Target, the MTTase N-terminal domain of ribosomal protein uS12 methylthiotransferase RimO from Prochlorococcus marinus: ASVAFLHLGCEKNLVDTEHMMGLLASEGYGVSSNTDDAEVVVVNTCSFIEQAREESVRALVGLADQGKEIIIAGCLAQHFKSELLESIPEAKAIVGTGDYQNIIEVLQRVRQ
Starting binder, a nanobody: EVQLVESGGGLVQAGGSLRLSCVASGITISTDFMAWYRQPPGNERDWVATIYGRIKLRADSVKGRFTVSRDNAKNTLYLQMNSLEPEDTATYYCWDGDDDIWGQGTLVTVSS

Predicted complex (target, then binder):
Amino acid sequence: ASVAFLHLGCEKNLVDTEHMMGLLASEGYGVSSNTDDAEVVVVNTCSFIEQAREESVRALVGLADQGKEIIIAGCLAQHFKSELLESIPEAKAIVGTGDYQNIIEVLQRVRQ
Amino acid sequence: EVQLVESGGGLVQAGGSLRLSCVASGITISTDFMAWYRQPPGNERDWVATIYGRIKLRADSVKGRFTVSRDNAKNTLYLQMNSLEPEDTATYYCWDGDDDIWGQGTLVTVSS
């Protein structure tokens, strides 16, 4: 199964994106940045600055409108977990800034 | 002509409630990225809340107290402010992020 990553926002969470991509690749998942063909998109979000928050929100709505299964990660996910889960049923999971190591388990749960 | 006009500000005692309105003319805001910002006296403009599609987000300082909403029939954005504190004193601005238009602001003063 293929998983796409959409990295949004600041340099502070790029390391987390690279870590999650590495974990998924080591388990044999196809990992790419192209969301068009992926069924599951991991969106690493940022809320530190206005532009990153806006980009994150716009991306989430856009992917949900396309019917993608979404895993929301990063700062926006950490700060707004309950609001995001209520607002976007396509968001199958939330991965906070301290929980990126669990991305494998999260994906297995979503893909079942 | 495209305008955003805020109203509903005023003097209120701590613990009170106020509802701000932002009426749009010349555009339809039903699908736009909309936000509320505030500028406390002598300070920089701070983000308060965002609404886009199904997503509503709020700054940490107003969580549990403020709610953003939109009435598409009236082409109006609202900010419901409950449990007001003196630190909420500010000029509140409505922003349309799709058209990059700001309102003129409405002053909220919260007395202790």
């Amino acid at each position: 199964a293929s998983v796409a990553f959409l990295h949004l926002g600041c340099e502070k969470n790029l390391v987390d994106t690279e870590h999650m991509m590495g974990l998924l690749a080591s388990e044999g998942y196809g990992v790419s940045s192209n969301t068009d063909d992926a069924e599951v998109v991991v969106v690493n979000t940022c809320s530190f600055i206005e532009q990153a928050r806006e980009e994150s929100v716009r991306a989430l709505v856009g992917l949900a409108d396309q019917g993608k299964e979404i895993i929301i990660a990063g700062c926006l996910a950490q700060h707004f977990k309950s609001e995001l889960l209520e607002s976007i049923p396509e968001a199958k999971a939330i991965v906070g800034t301290g929980d990126y190591q669990n991305i494998i388990e999260v994906l297995q749960r979503v893909r079942q | 002509e495209v305008q955003l006009v805020e109203s509903g500000g005023g003097l209120v005692q701590a613990g009170g409630s106020l509802r701000l309105s932002c009426v749009a003319s010349g555009i339809t805001i039903s699908t736009d990225f909309m936000a509320w910002y505030r500028q406390p006296p002598g300070n920089e403009r701070d983000w308060v809340a965002t609404i886009y599609g199904r997503i509503k987000l709020r700054a940490d300082s107003v969580k549990g107290r403020f709610t953003v909403s939109r009435d598409n029939a009236k082409n109006t954005l609202y900010l419901q402010m409950n449990s007001l504190e003196p630190e909420d004193t500010a000029t509140y601005y409505c922003w349309d992020g799709d058209d990059d238009i700001w309102g003129q602001g409405t002053l909220v003063t919260v007395s202790s």

Numbers run sequentially along each chain as shown, not by an antibody scheme. Structures and outcomes here are all computed, not measured, so experiments could disagree with any of them.

The site on the target is mostly helical. It offers a greasy strip (Val57, Leu60, Val61, Phe80, with Ile88 in a loop) bordered by charge: Glu50, Arg53, Glu54, Arg58, Glu83 and Glu90. In the starting model, the binder's Phe33, Tyr52, Ile55 and Leu57 cover the greasy parts, while its Arg54, Arg58 and Asp98 pair with target charges. The binder's framework adds Tyr37, Trp47 and Lys63 at the edges.

The first substitution is Arg54→Ile, in CDR2. Arg54 forms a salt bridge with target Glu90 and a backbone hydrogen bond to Ser87. Judged against the starting design, the Arg54→Ile variant's predicted hold on the target is looser, so Arg54 stays. The model gives Ile54 no reliable placement. A likely reason is charge: isoleucine has none to offer Glu90.

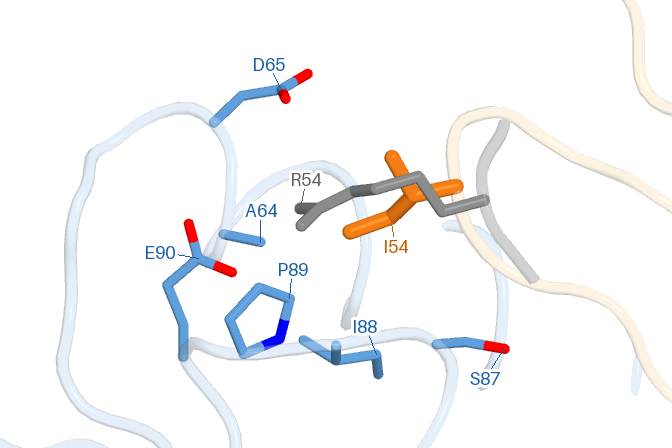
Close-up of Arg54→Ile, old side chain gray and new one orange, with target residues including Asp65, Ser87, Ile88 and Glu90 in blue. Throughout, dashed lines are the polar contacts of just the one model drawn; a bond that most other predictions lack is treated as absent in the text.

The next design combines Phe33→Leu + Tyr52→Arg + Arg54→Ser + Asp98→Glu. Phe33 lies against target Glu54, Val57 and Arg58; Tyr52 covers Val57, Arg58 and Val61; Asp98 pairs with Arg58. Assessed by prediction, the combination underperforms the best design so far by a wide margin and is dropped. None of the new side chains settles convincingly. One plausible contributor is Arg52, which brings positive charge towards the target's own Arg58, but the four changes can't be separated.

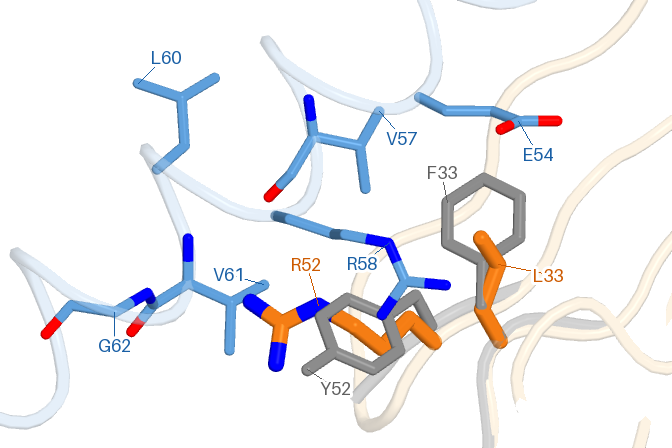
Close-up of Tyr52→Arg and Phe33→Leu, the variant laid onto the earlier design's pose, with target residues including Glu54, Val57, Arg58 and Val61.

Now Phe33→Tyr + Tyr52→Arg + Ile55→Arg + Leu57→Thr. Ile55 sits among target Val57, Leu60, Val61 and Ile88, and Leu57 rests on Arg53 and Phe80. Once these four are introduced, the binder is predicted to become a much weaker one, and the start is kept. The new contacts are unresolved. Charged Arg55 probably suits that greasy surroundings poorly, though the blame may be shared.

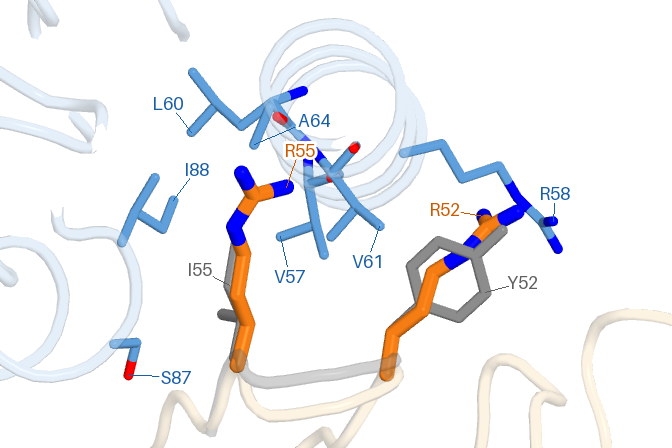
Close-up of Ile55→Arg and Tyr52→Arg, the variant laid onto the earlier design's pose, with target residues including Val57, Arg58, Val61 and Ile88.

Asp98→Glu is tried alone. Asp98, in CDR3, holds a salt bridge with target Arg58. As a result of the substitution, predicted affinity toward the target is neither clearly gained nor lost, and Asp98 is retained. Glu98 keeps the salt bridge with Arg58, which suggests that the negative charge matters more here than the side chain's length.

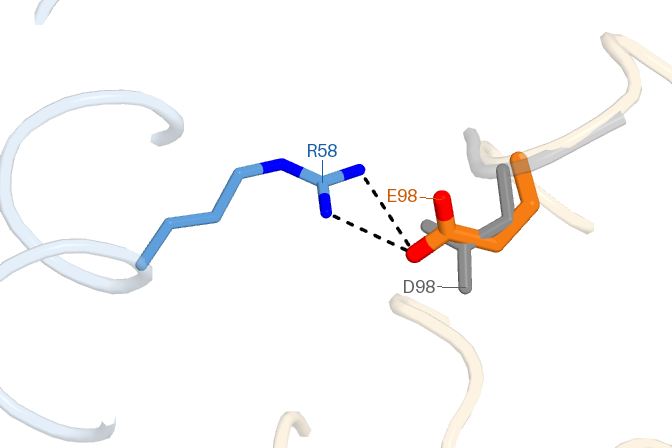
Close-up of Asp98→Glu beside target Arg58.

The next design carries Tyr52→Leu + Arg54→Tyr + Gly97→Asp + Asp98→Thr. Gly97 only grazes target Arg58; the other three old residues make the contacts already described. Judged against the best design so far, this variant's predicted hold on the target is far looser, and all four are discarded. No new side chain has a trustworthy position. Tyr54 and Thr98 are uncharged, so the old salt bridges from those positions can't be kept, a likely part of the loss.

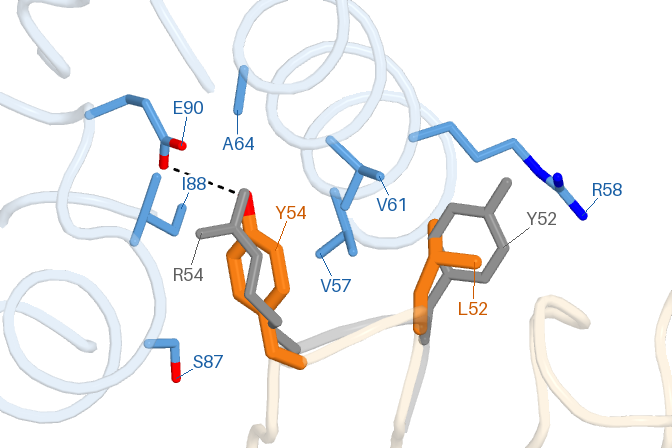
Close-up of Arg54→Tyr and Tyr52→Leu, with target residues including Val57, Arg58, Val61, Ser87 and Glu90.

Leu57→Pro is a single substitution in CDR2, where Leu57 rests on target Arg53 and Phe80. Assessed by prediction, the Pro57 binder underperforms the best design so far, and heavily; Leu57 remains. The model finds no dependable pose for Pro57. Proline's ring restricts the backbone, which may disturb this stretch of the loop, but the contacts alone don't prove it.

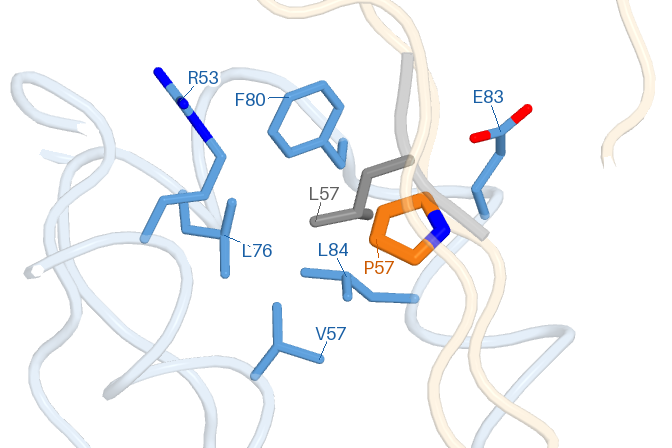
Close-up of Leu57→Pro, with target residues including Arg53, Val57, Phe80 and Glu83.

Next come Phe33→Tyr + Arg54→Glu + Ile55→Met + Leu57→Phe. The old residues cover the greasy strip, apart from Arg54, which reaches Glu90. Once the four are introduced, the binder is predicted to become a far weaker binder, and none is carried forward. Their placements are uncertain. Glu54 would put negative charge where Arg54 had met Glu90, so repulsion is a reasonable suspect within the group.

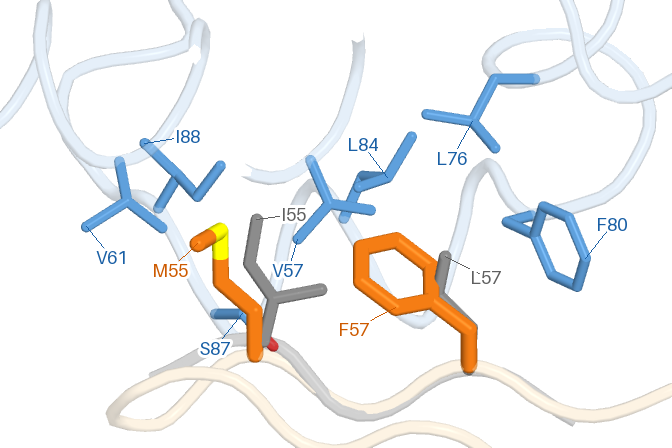
Close-up of Ile55→Met and Leu57→Phe, the variant laid onto the earlier design's pose, with target residues including Val57, Val61, Phe80 and Ile88.

Phe33→Tyr is now tested by itself, in CDR1, where Phe33 packs against target Glu54, Val57 and Arg58. As a result of the substitution, predicted affinity toward the target is gained, and Tyr33 is carried forward. It keeps all three packing contacts and adds a hydrogen bond to Glu50. Elsewhere, Ile55 gains contact with Ser87 and Trp95 with Glu50, while the binder's Arg58 loses its salt bridge with Glu83. The likely benefit is a polar group added to an aromatic ring that already fits.

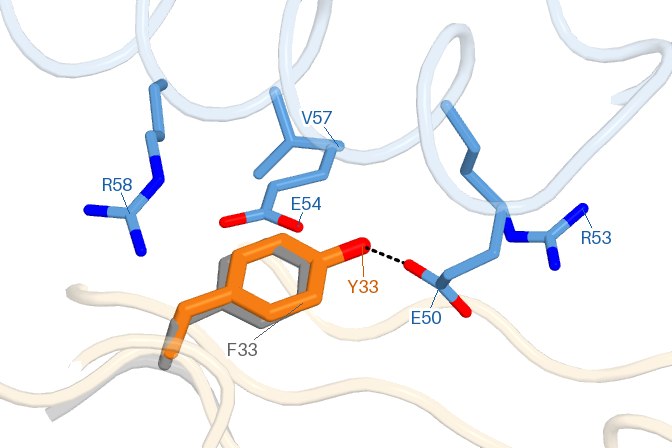
Close-up of Phe33→Tyr, with target residues Glu50, Arg53, Glu54, Val57 and Arg58.

On that background comes Tyr33→His + Tyr52→Trp + Arg58→Met + Gly97→His. Tyr33 holds Glu50, Tyr52 covers Val57, Arg58 and Val61, and the binder's Arg58 now only brushes Phe80 and Glu83. Judged against the best design so far, the variant's predicted hold on the target is much looser, so the Tyr33 design stands. None of the four new residues is placed with confidence, and the contacts don't show which change matters most.

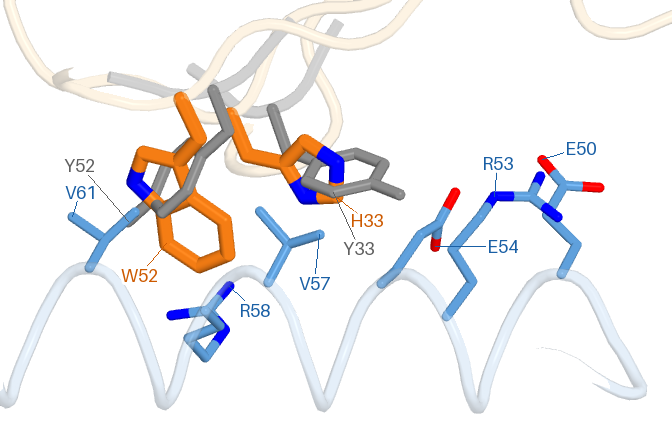
Close-up of Tyr52→Trp and Tyr33→His, with target residues including Glu50, Glu54, Val57, Arg58 and Val61.

Another set is Tyr33→Ala + Thr50→Ser + Ile55→Thr + Arg58→Lys. Thr50 lies only lightly near target Glu50 and Arg53, while Tyr33 and Ile55 are well engaged. Assessed by prediction, this design underperforms the best design so far by a large margin and is set aside. The new poses are unreliable. Ala33 has neither the ring nor the hydroxyl of Tyr33, which probably contributes.

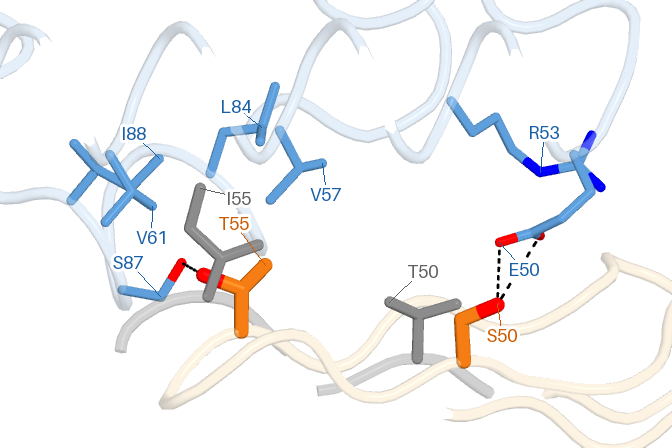
Close-up of Ile55→Thr and Thr50→Ser, with target residues including Glu50, Arg53, Val57, Val61 and Ile88.

Then Tyr52→Trp + Leu57→Met + Arg58→Tyr + Asp98→Trp. Asp98 still pairs with target Arg58, and Leu57 still covers Arg53 and Phe80. Once these are introduced, the binder is predicted to become a much weaker binder, and the earlier residues are kept. No replacement finds a clear position. Trp98 has no negative charge for Arg58, a likely factor among several.

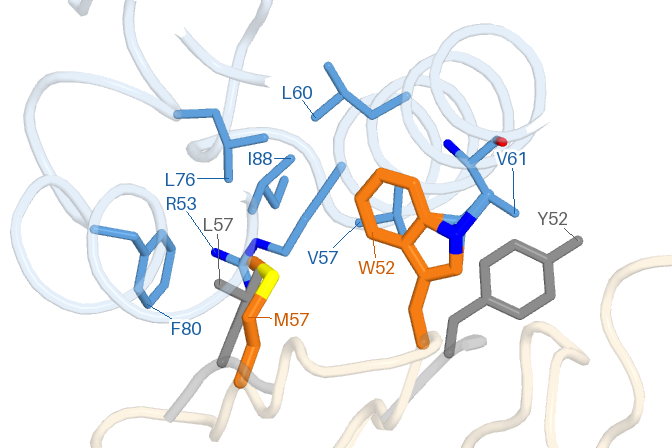
Close-up of Leu57→Met and Tyr52→Trp, with target residues including Arg53, Val57, Val61 and Phe80.

The next design is Thr50→Asn + Ile55→Val + Lys56→Pro + Gly97→Asn. Ile55 is buried among Val57, Leu60, Val61, Ser87 and Ile88; the other three make only slight contact. As a result of the combination, predicted affinity toward the target is gained, and all four are carried forward. Asn50 hydrogen-bonds to target Arg53, and Asn97 packs against Glu54 and hydrogen-bonds to Arg58. Val55 keeps its neighbors except Leu60, and Pro56 still makes slight contact. The binder's Arg58 regains its salt bridge with Glu83, though Tyr33 loses packing on Val57 and Arg58, and Arg54 its backbone bond to Ser87. The new polar contacts may explain the gain, but the credit is shared.

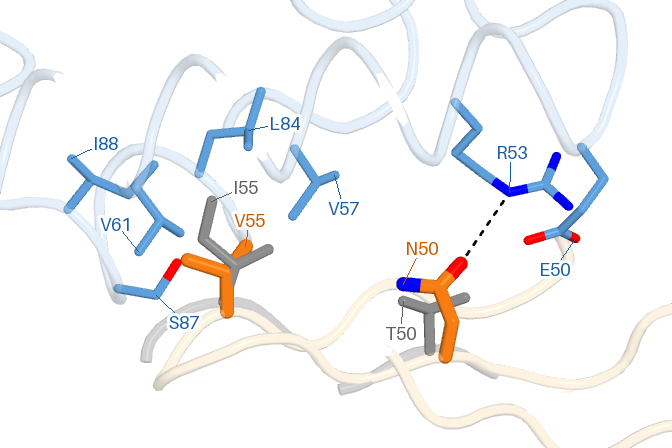
Close-up of Ile55→Val and Thr50→Asn, with target residues including Glu50, Arg53, Val57, Val61 and Ile88.

Now Thr31→Ile + Asp32→His + Gly53→Arg + Asp99→Asn. None of the four old residues has a steady contact with the target. Judged against the best design so far, the variant's predicted hold on the target is firmer, and all four join the design. Only the binder's new Arg53 gains contacts: it packs on Val61 and forms a salt bridge with Asp65. That opposite-charge pairing is the likeliest visible reason, but the others were not tested apart.

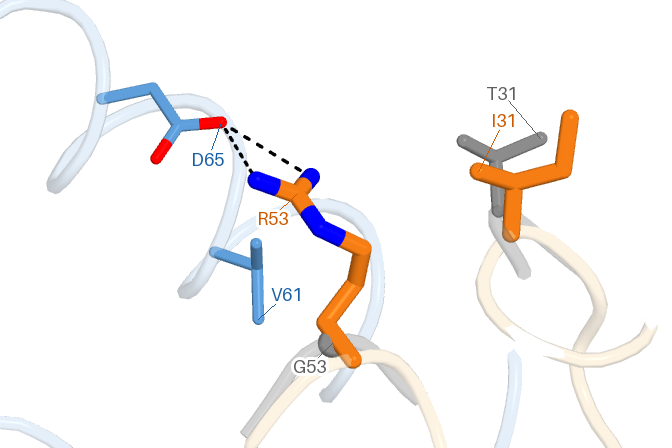
Close-up of Gly53→Arg and Thr31→Ile, with target residues Val61 and Asp65.

Next, Asn50→His + Tyr52→Asn + Val55→Asn + Pro56→Val. Asn50 bonds to target Arg53, Tyr52 covers Val57, Arg58 and Val61, and Val55 packs on Val57, Ser87 and Ile88. Assessed by prediction, the design underperforms the best design so far by a wide margin and is dropped. The new side chains lack dependable poses. Polar Asn55 is probably a poor match for Val57 and Ile88.

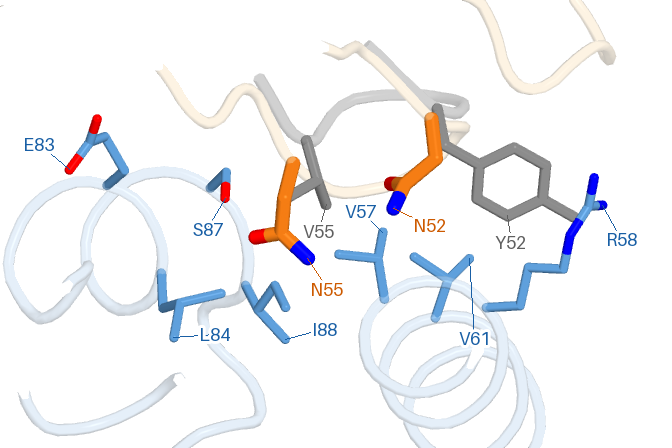
Close-up of Tyr52→Asn and Val55→Asn, the variant laid onto the earlier design's pose, with target residues including Val57, Arg58, Val61 and Ile88.

The following set is Arg53→Phe + Pro56→Tyr + Leu57→Gly + Asp98→Leu, all in the binder. Arg53 pairs with Asp65, Asp98 with Arg58, and Leu57 packs on the target's Arg53, Val57 and Phe80. Once they are introduced, the binder is predicted to become a far weaker binder, and none is kept. No new contact is clear. Gly57 has no side chain to cover Phe80, which likely adds to the loss.

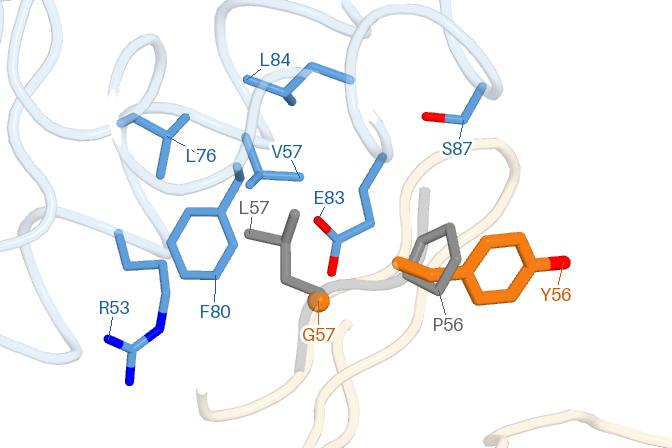
Close-up of Leu57→Gly and Pro56→Tyr, the variant laid onto the earlier design's pose, with target residues including Arg53, Val57, Phe80 and Glu83.

Then Tyr52→Ile + Arg53→Gly + Val55→Trp + Asp98→Tyr, again replacing two charged residues and two that cover the greasy strip. As a result, predicted affinity toward the target is lost, and by a large amount; the four are rejected. Their poses are unresolved. Gly53 and Tyr98 can't supply the charges that had met Asp65 and Arg58, a probable part of the cause.

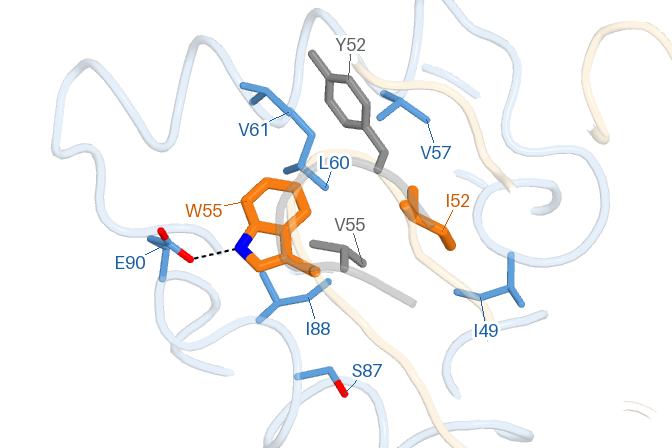
Close-up of Val55→Trp and Tyr52→Ile, with target residues including Val57, Val61, Ser87, Ile88 and Glu90.

The best design overall is therefore the one completed by Thr31→Ile + Asp32→His + Gly53→Arg + Asp99→Asn, on top of Tyr33, Asn50, Val55, Pro56 and Asn97. It is predicted to bind far better than the start, with moderate confidence in its interface.

Final binder: EVQLVESGGGLVQAGGSLRLSCVASGITISIHYMAWYRQPPGNERDWVANIYRRVPLRADSVKGRFTVSRDNAKNTLYLQMNSLEPEDTATYYCWDNDNDIWGQGTLVTVSS

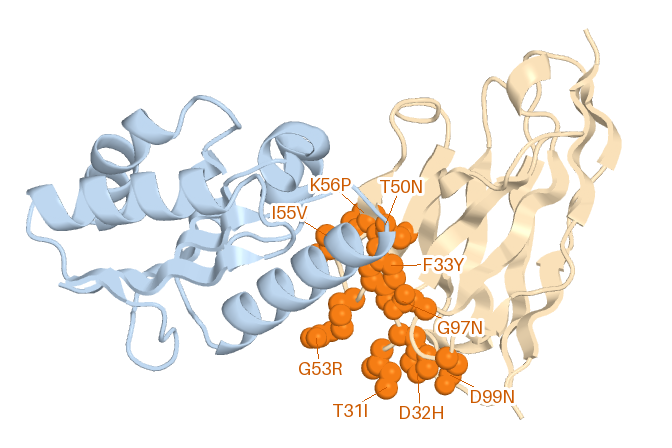
The whole final complex, target pale blue and binder pale orange, with the side chains that differ from the start as orange spheres.

For this target, the predictions favor a greasy center ringed by matched charges. At position 33 they favor Tyr, whose ring packs on Glu54 while it hydrogen-bonds to Glu50; this is the best-isolated gain. Position 55 wants a mid-sized greasy side chain, Ile or Val, against Val57 and Ile88. Leu57 covers Phe80 and Val57, and proline there is costly even alone. Tyr52 is best left in place: Arg, Leu, Trp, Asn and Ile all appear in much weaker designs, though never by themselves.

Around that center, position 54 favors Arg, facing Glu90 and, in the final model, Asp65 too. Arg53 on the binder also reaches Asp65. Position 98 needs a negative charge for the target's Arg58, and Asp or Glu serves about equally. Asn at 50 and 97 looks helpful for reaching the target's Arg53 and Arg58, but its share of the gain is unproven. What to avoid is uncharged residues at 54 or 98, and polar or charged ones at 55. Most of these warnings come from combined substitutions, so they are firmest for Arg54→Ile and Leu57→Pro, which were tried alone.